Nanobody design against a cyanobacterial antibiotic biosynthesis monooxygenase

Target, from the Cyanobacteriota/Melainabacteria group: MSSSNGKPLCLIVKVKAVPGKELELKEVLTRMIEPTRQEPGCIAYQLYANEKSDTFFFYELWETAAHLDAHGKTEHYQRLVKERVGLVADGGENTRLEEVLV

Starting nanobody, numbered sequentially along the chain: QVQLVESGGGLVQSGDSLRLSCTASGRISRLLLVGWYRQAPGKRRELVADIFDDGSTDYADSVKGRFTISRDNTKDTVYLQMNSLKPEDTAVYYCNAAKRYSVPDYWGKGTQVTVSS

Predicted complex (target, then binder):
């Protein structure tokens, strides 16, 4: 399912570390990068940290909603979901974005 | 935002059965993975069982053959059937869930299970 106007789906995913688990969380999240970039329809997949390195942000760009749905079924995504238990604090979010056109 | 509410905990005797329920405030069909975790005093929170939206399951070795996880999308509920309970099963049991498209997961507040000898 493509986006309503033919544009890629754009997401910012914010993930906060449990205090004292920042390095572990960073390692778990970093392992997502290479396999996700190999997925069909992955246009961009980048991981950032804030200056304190306690909060992480994925910038994601997907060709269609169906590609994003398939991402959630991958072996590496299922591994992430299991490995992140106990590492992720409250206060994260997932934000769907629309490009502002000029 | 998904809210998870656990129920079914209590005080039981060794050998008894309990059934825990985890009910989601949204449609459970949107949840990729739902799992039961437990934490006993002085111990780390550990996986008990989980179930993916395709029905595949995983269990901790300590509960295999005694516990069964199941999913009822019509009731937006995941169950943990706990048979042949032992004192070492005493813990707070937590429901955890992740959506298909989200990295952040959701936790319930937990339900106490106490198994006396």
């Amino acid at each position: 399912m493509s986006s309503s106007n033919g544009k890629p789906l754009c997401l910012i995913v914010k993930v906060k570390a449990v205090p004292g688990k920042e390095l572990e969380l960073k390692e778990v999240l970093t392992r997502m990068i290479e396999p996700t970039r190999q997925e069909p329809g992955c246009i961009a997949y980048q991981l950032y940290a804030n200056e304190k390195s306690d909060t992480f942000f994925f910038y994601e760009l997907w060709e269609t909603a169906a590609h994003l749905d398939a991402h959630g079924k991958t072996e590496h995504y299922q591994r992430l979901v299991k490995e992140r238990v106990g590492l992720v604090a409250d206060g994260g979010e997932n934000t769907r974005l629309e490009e502002v056109l000029v | 935002q998904v809210q998870l509410v656990e129920s079914g905990g209590g005080l039981v005797q060794s050998g008894d059965s309990l059934r825990l329920s985890c009910t989601a405030s949204g449609r459970i069909s949107r949840l990729l993975l739902v799992g039961w975790y437990r934490q006993a005093p002085g111990k780390r929170r550990e996986l008990v069982a989980d179930i993916f939206d395709d029905g595949s399951t995983d269990y901790a070795d300590s509960v295999k053959g005694r516990f069964t996880i199941s999913r009822d999308n019509t009731k937006d509920t995941v169950y943990l059937q706990m048979n042949s309970l032992k004192p070492e099963d005493t813990a707070v049991y937590y429901c955890n869930a992740a959506k298909r498209y989200s990295v952040p997961d959701y936790w319930g507040k937990g339900t106490q299970v106490t198994v006396s000898s």

Every structure and binding outcome here comes from prediction, and none has been measured.

1. The first candidate makes two nanobody mutations: L32V in CDR1, where the leucine rests on target Y77, and D58N in CDR2, where the aspartate forms a salt bridge with target K82. It is predicted to bind worse than the start, which remains the running best. No reliable pose emerges, so either the shorter hydrophobic side chain or the lost charge could be responsible.

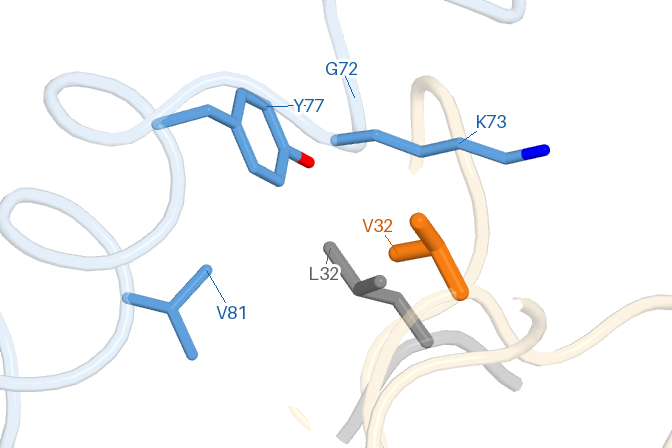
L32V near target G72, K73, Y77 and V81, with the old side chain gray, the new one orange and target residues blue. These views use one predicted model apiece and draw its polar contacts as dashes; only those that persist from model to model count as bonds in the text.

2. S102Y and P104R both change CDR3. The backbone of S102 hydrogen-bonds to target Y77, and P104 sits against target G92. This candidate is predicted to bind far better and becomes the running best. The pose shifts: the Y102 backbone bonds to target R84, R104 only grazes target D90, binder Y101 gains hydrogen bonds to the backbone of target L68 and D69, and binder L33 reaches target K82. The gain may come from reseating the loop, since the new side chains touch little.

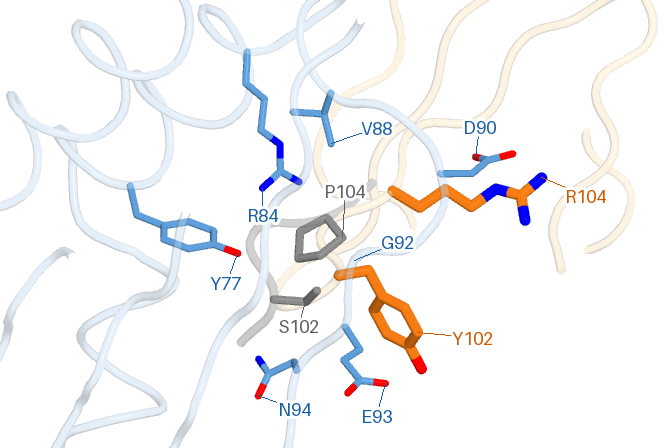
S102Y and P104R with target Y77, R84, V88, D90 and G92 to N94.

3. D58Y replaces a salt-bridge partner of target K82. Y101D replaces a ring that lies on target L68 and G72 and hydrogen-bonds to the backbone there and at D69. By the model, the pair is far less likely to bind than the running best, and it has no dependable pose. Giving up an ion pair and putting a negative charge near target D69 are both plausible causes.

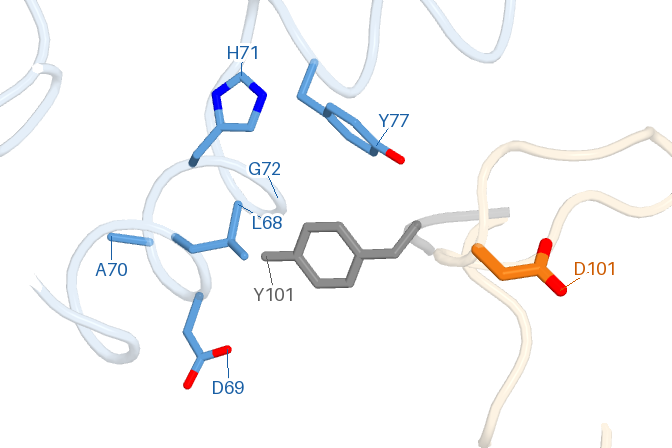
Y101D, laid onto the earlier design's pose, beside target L68 to G72 and Y77.

4. Next come N96L, at a CDR3 residue that just brushes target V85, and Y101E, which removes the ring from target L68 and G72. The candidate is predicted to bind worse and is dropped. L96 does pack on V85, but the pose moves and E101 is left with a backbone hydrogen bond to target R84. Despite new hydrogen bonds elsewhere, binder R100 and V103 lose packing on target G72 and G92. The ring probably helps hold the loop in place.

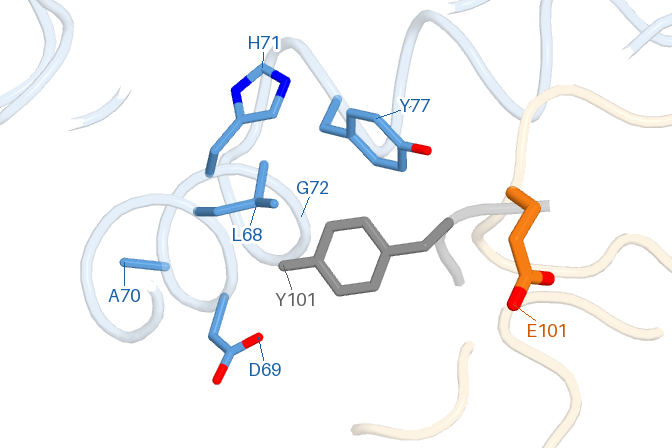
Y101E with target L68 to G72 and Y77.

5. Y102F takes the hydroxyl off a residue whose backbone bonds to target R84, and D105E lengthens one that hardly meets target V85 and G86. Predicted binding is far worse, so neither is kept. F102 lies against target N94 without the R84 bond, while E105 packs on V85 and bonds to the G86 backbone. Losing the R84 bond may matter, but the contacts do not readily explain so large a drop.

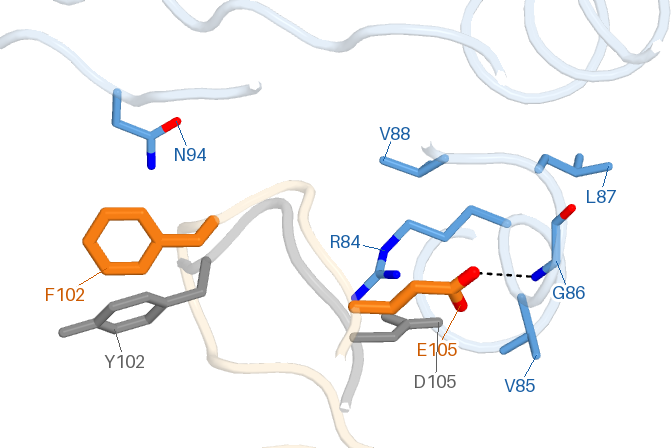
Y102F and D105E with target R84 to V88 and N94.

6. L32A trims the leucine covering target Y77 and V81, and R104Y replaces the arginine at the edge of target D90. The model makes this candidate far less likely to bind, and cannot place it with confidence. As in candidate 1, a smaller residue 32 accompanies a loss, suggesting that this hydrophobic patch needs covering, though R104Y may contribute.

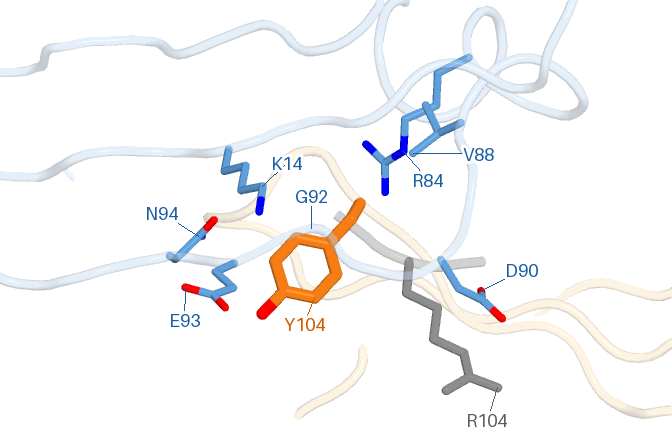
R104Y with target K14, R84, V88, D90 and G92 to N94.

7. N96S shortens the residue skimming target V85. R100K alters a CDR3 arginine that packs on target G72 and hydrogen-bonds to its backbone. The result is predicted to bind far worse, with no trustworthy pose. Lysine keeps the charge, so the flat, hydrogen-bonding guanidinium group may be what counts, but the serine's share is unknown.

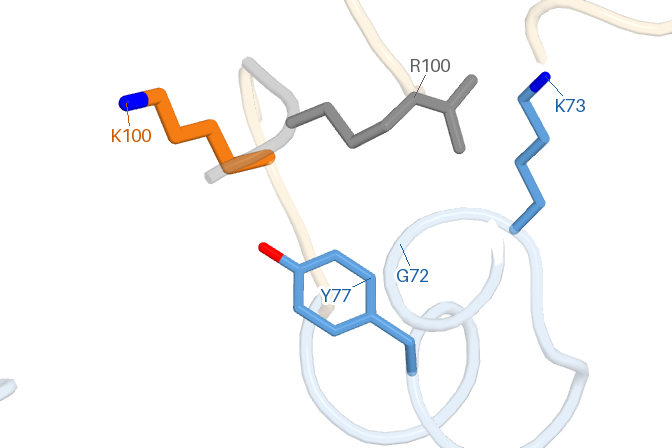
R100K, laid onto the earlier design's pose, near target G72, K73 and Y77.

8. F52T removes a CDR2 ring resting on target Q78 and K82, and K99Q neutralizes a CDR3 lysine in marginal contact with target R84. This candidate is far less likely to bind, by the model. T52 scarcely reaches Q78, and Q99 only grazes target Y77. Binder R100 stops packing on target G72, and binder Y101 trades its bonds to the target's L68 and G72 backbone for one to D69. Threonine is probably too small to replace the ring.

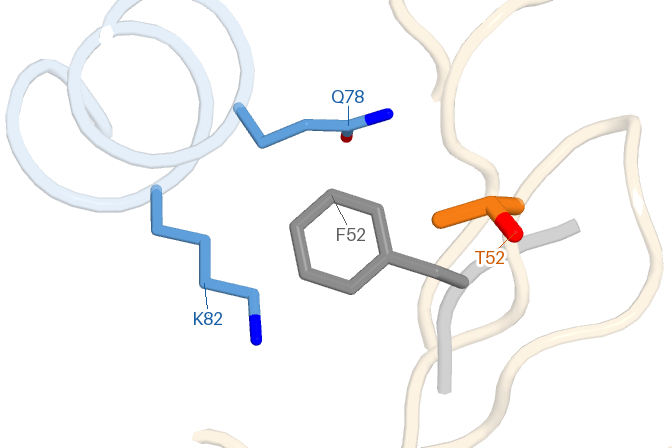
F52T with target Q78 and K82.

9. F52G deletes the same ring from target Q78 and K82, while D58N removes a charge paired with K82. The candidate is predicted to bind far worse, and no convincing pose is found. Both mutations take contacts from one lysine, which suggests that it anchors CDR2. The design from candidate 2 remains the running best.

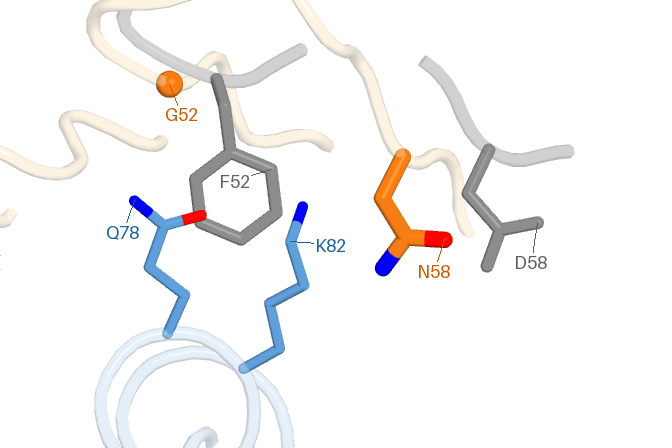
F52G and D58N with target Q78 and K82.

10. Y101F removes the hydroxyl from the ring on target L68 and G72. V103P changes a CDR3 valine that touches target V15, G92 and E93. Together they are predicted to bind better, and both pass into the running best. F101 packs on target L68, D69, G72 and Y77, with backbone bonds to Y77 and N94, so the hydroxyl appears dispensable. P103 contacts target V13, G92 and E93, and binder D105 gains a salt bridge with target R84. Proline may also stiffen the loop, but the credit cannot be divided.

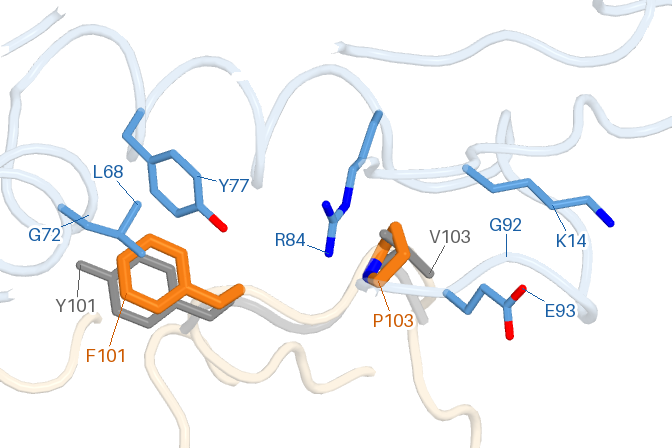
Y101F and V103P with target K14, L68, G72, Y77, R84, G92 and E93.

11. L32Y enlarges the residue on target Y77 and V81, and D50S removes CDR2's other salt bridge to target K82. Predicted binding is far worse than for the running best. Y32 keeps its packing, adds target Q78 and bonds to the target's G72 backbone, whereas S50 makes no lasting contact. The missing salt bridge is the likelier cause, although extra contacts do not prove that tyrosine fits.

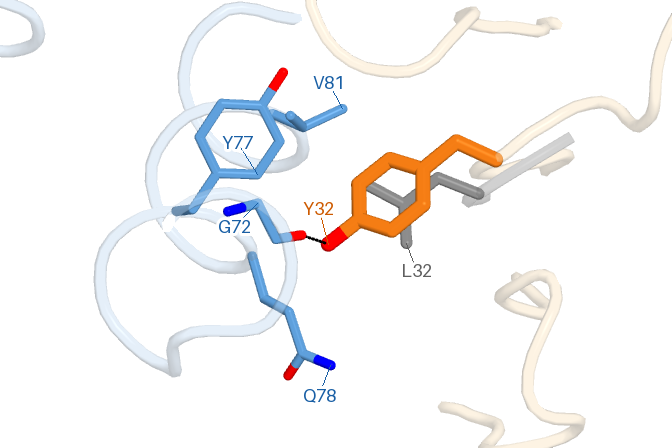
L32Y with target G72, Y77, Q78 and V81.

12. D50A also removes that bridge to target K82, this time alongside Y102E, at the residue whose backbone bonds to target R84. The candidate is less likely to bind, by the model, and is set aside. E102 keeps the backbone bond, but A50 has no stable partner, binder L33 leaves K82, and binder F101 leaves target D69. Again, the evidence points toward needing the charge at 50.

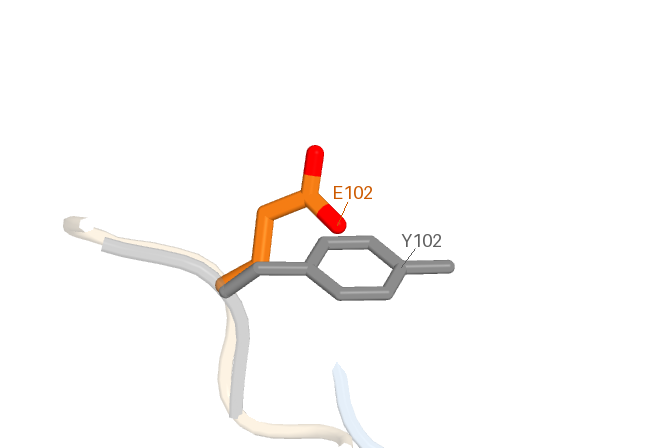
Y102E, with no target residue close enough to be drawn.

13. L32F puts a ring where leucine meets target Y77 and V81, and Y102S restores the original serine at the position bonded to target R84. This candidate is predicted to bind about as well as the running best, which stays. F32 adds packing on target Q78, and S102 keeps the backbone bond. Unless the effects cancel, position 32 accepts a larger hydrophobe, and tyrosine at 102 is not essential in this setting.

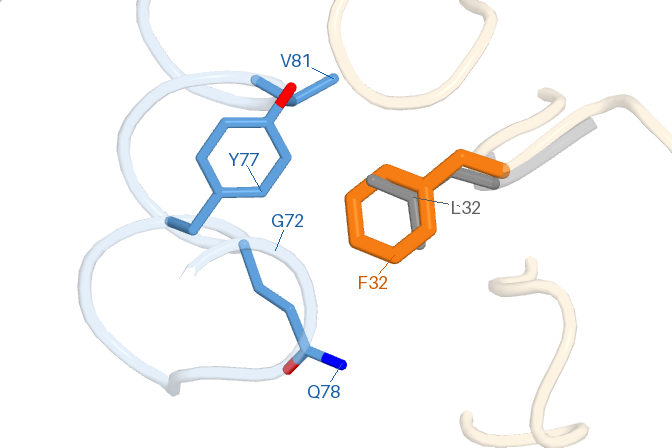
L32F with target G72, Y77, Q78 and V81.

14. L33Y changes a CDR1 leucine lying on target V81 and K82, and Y102D puts an acid at the position whose backbone bonds to target R84. The pair is predicted to bind better and becomes the running best. Y33 packs on V81 alone, D102 keeps its bond, and the backbone of binder R104 also bonds to R84. In CDR2, D50 now packs on target K82 as F52 leaves it, and D54 hydrogen-bonds to target Q78. That adjustment may explain the gain, since the R104 bond also appears in candidates 12 and 13.

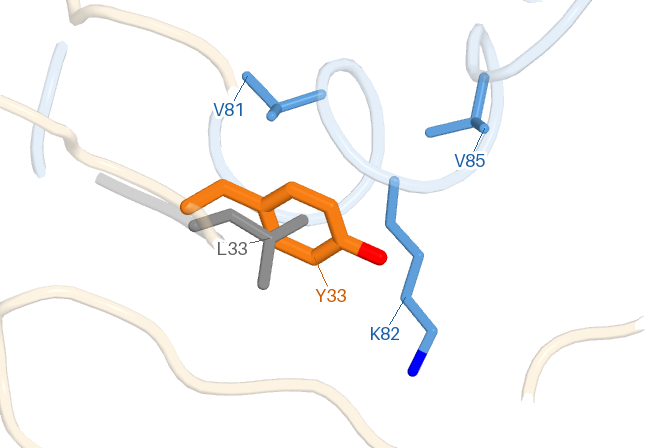
L33Y with target V81, K82 and V85.

15. S56N alters a CDR2 residue on the fringe of target Q78, and R100D reverses the charge of the arginine that packs on and bonds to target G72. The model rates this candidate less likely to bind, so it is not kept. N56 stays peripheral, D100 makes only glancing contact with target G72 and Y77, and binder D50 loses its packing on target K82. Aspartate probably fails because it is short and cannot donate a side-chain hydrogen bond.

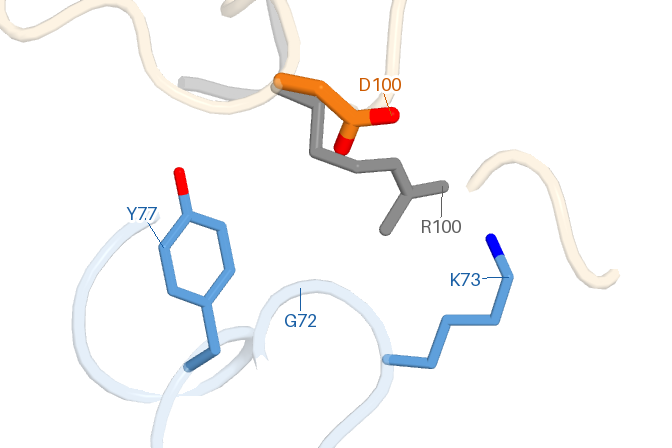
R100D with target G72, K73 and Y77.

16. D58Q neutralizes an acid paired with target K82, and D105M replaces one that now rests on target V88. The candidate is predicted to bind worse, leaving the running best unchanged. Q58 still hydrogen-bonds to K82, and M105 packs on target R84 and V88. However, binder D50 loses its packing on K82, and binder D54 and N96 lose target Q78 and V85. A neutral hydrogen bond seems a poor substitute for the salt bridge, though the methionine may share the cost.

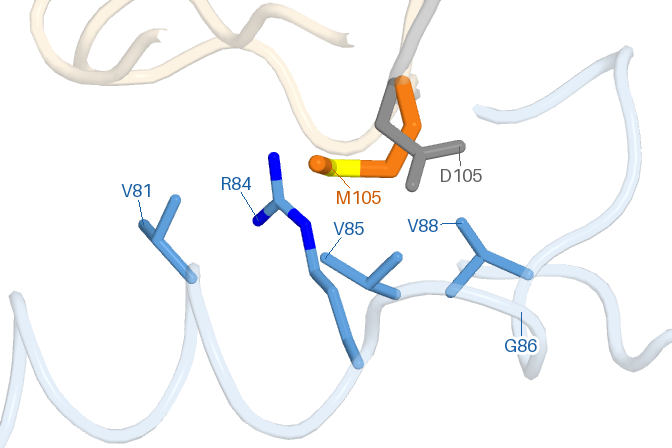
D105M with target V81, R84, V85, G86 and V88.

The best design overall is candidate 14, carrying L33Y, Y101F, S102D, V103P and P104R. It is predicted to bind far better than the start, with a confidently modelled interface.

Final sequence: QVQLVESGGGLVQSGDSLRLSCTASGRISRLLYVGWYRQAPGKRRELVADIFDDGSTDYADSVKGRFTISRDNTKDTVYLQMNSLKPEDTAVYYCNAAKRFDPRDYWGKGTQVTVSS

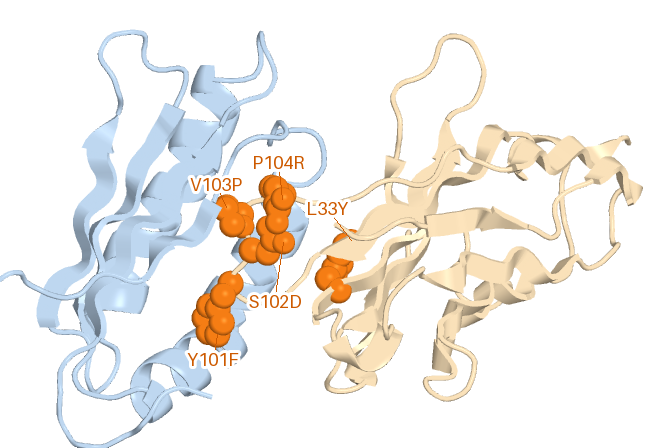
The whole final complex, with the target pale blue, the binder pale orange and side chains that differ from the start as orange spheres.

Because mutations come in pairs, preferences at single positions are inferences. The predictions favor acids at binder positions 50 and 58, both bridging to target K82, with a ring at 52 and a hydrogen-bonding D54 against target Q78. They favor a hydrophobe at least as large as leucine at 32 over target Y77 and V81, tyrosine at 33 on V81, and framework Y37 and W107 on target V85.

In CDR3, the predictions favor arginine at 100 on target G72, phenylalanine at 101 across target L68, D69, G72 and Y77, and proline at 103 against target V13, K14, G92 and E93. Binder D102 and R104 hold target R84 through their backbones, so loop shape there may matter more than side-chain identity. The changes to avoid, by the model, are removing either acid from target K82, shrinking binder residue 32 or 52, swapping binder R100 for lysine or aspartate, and putting an acid at 101.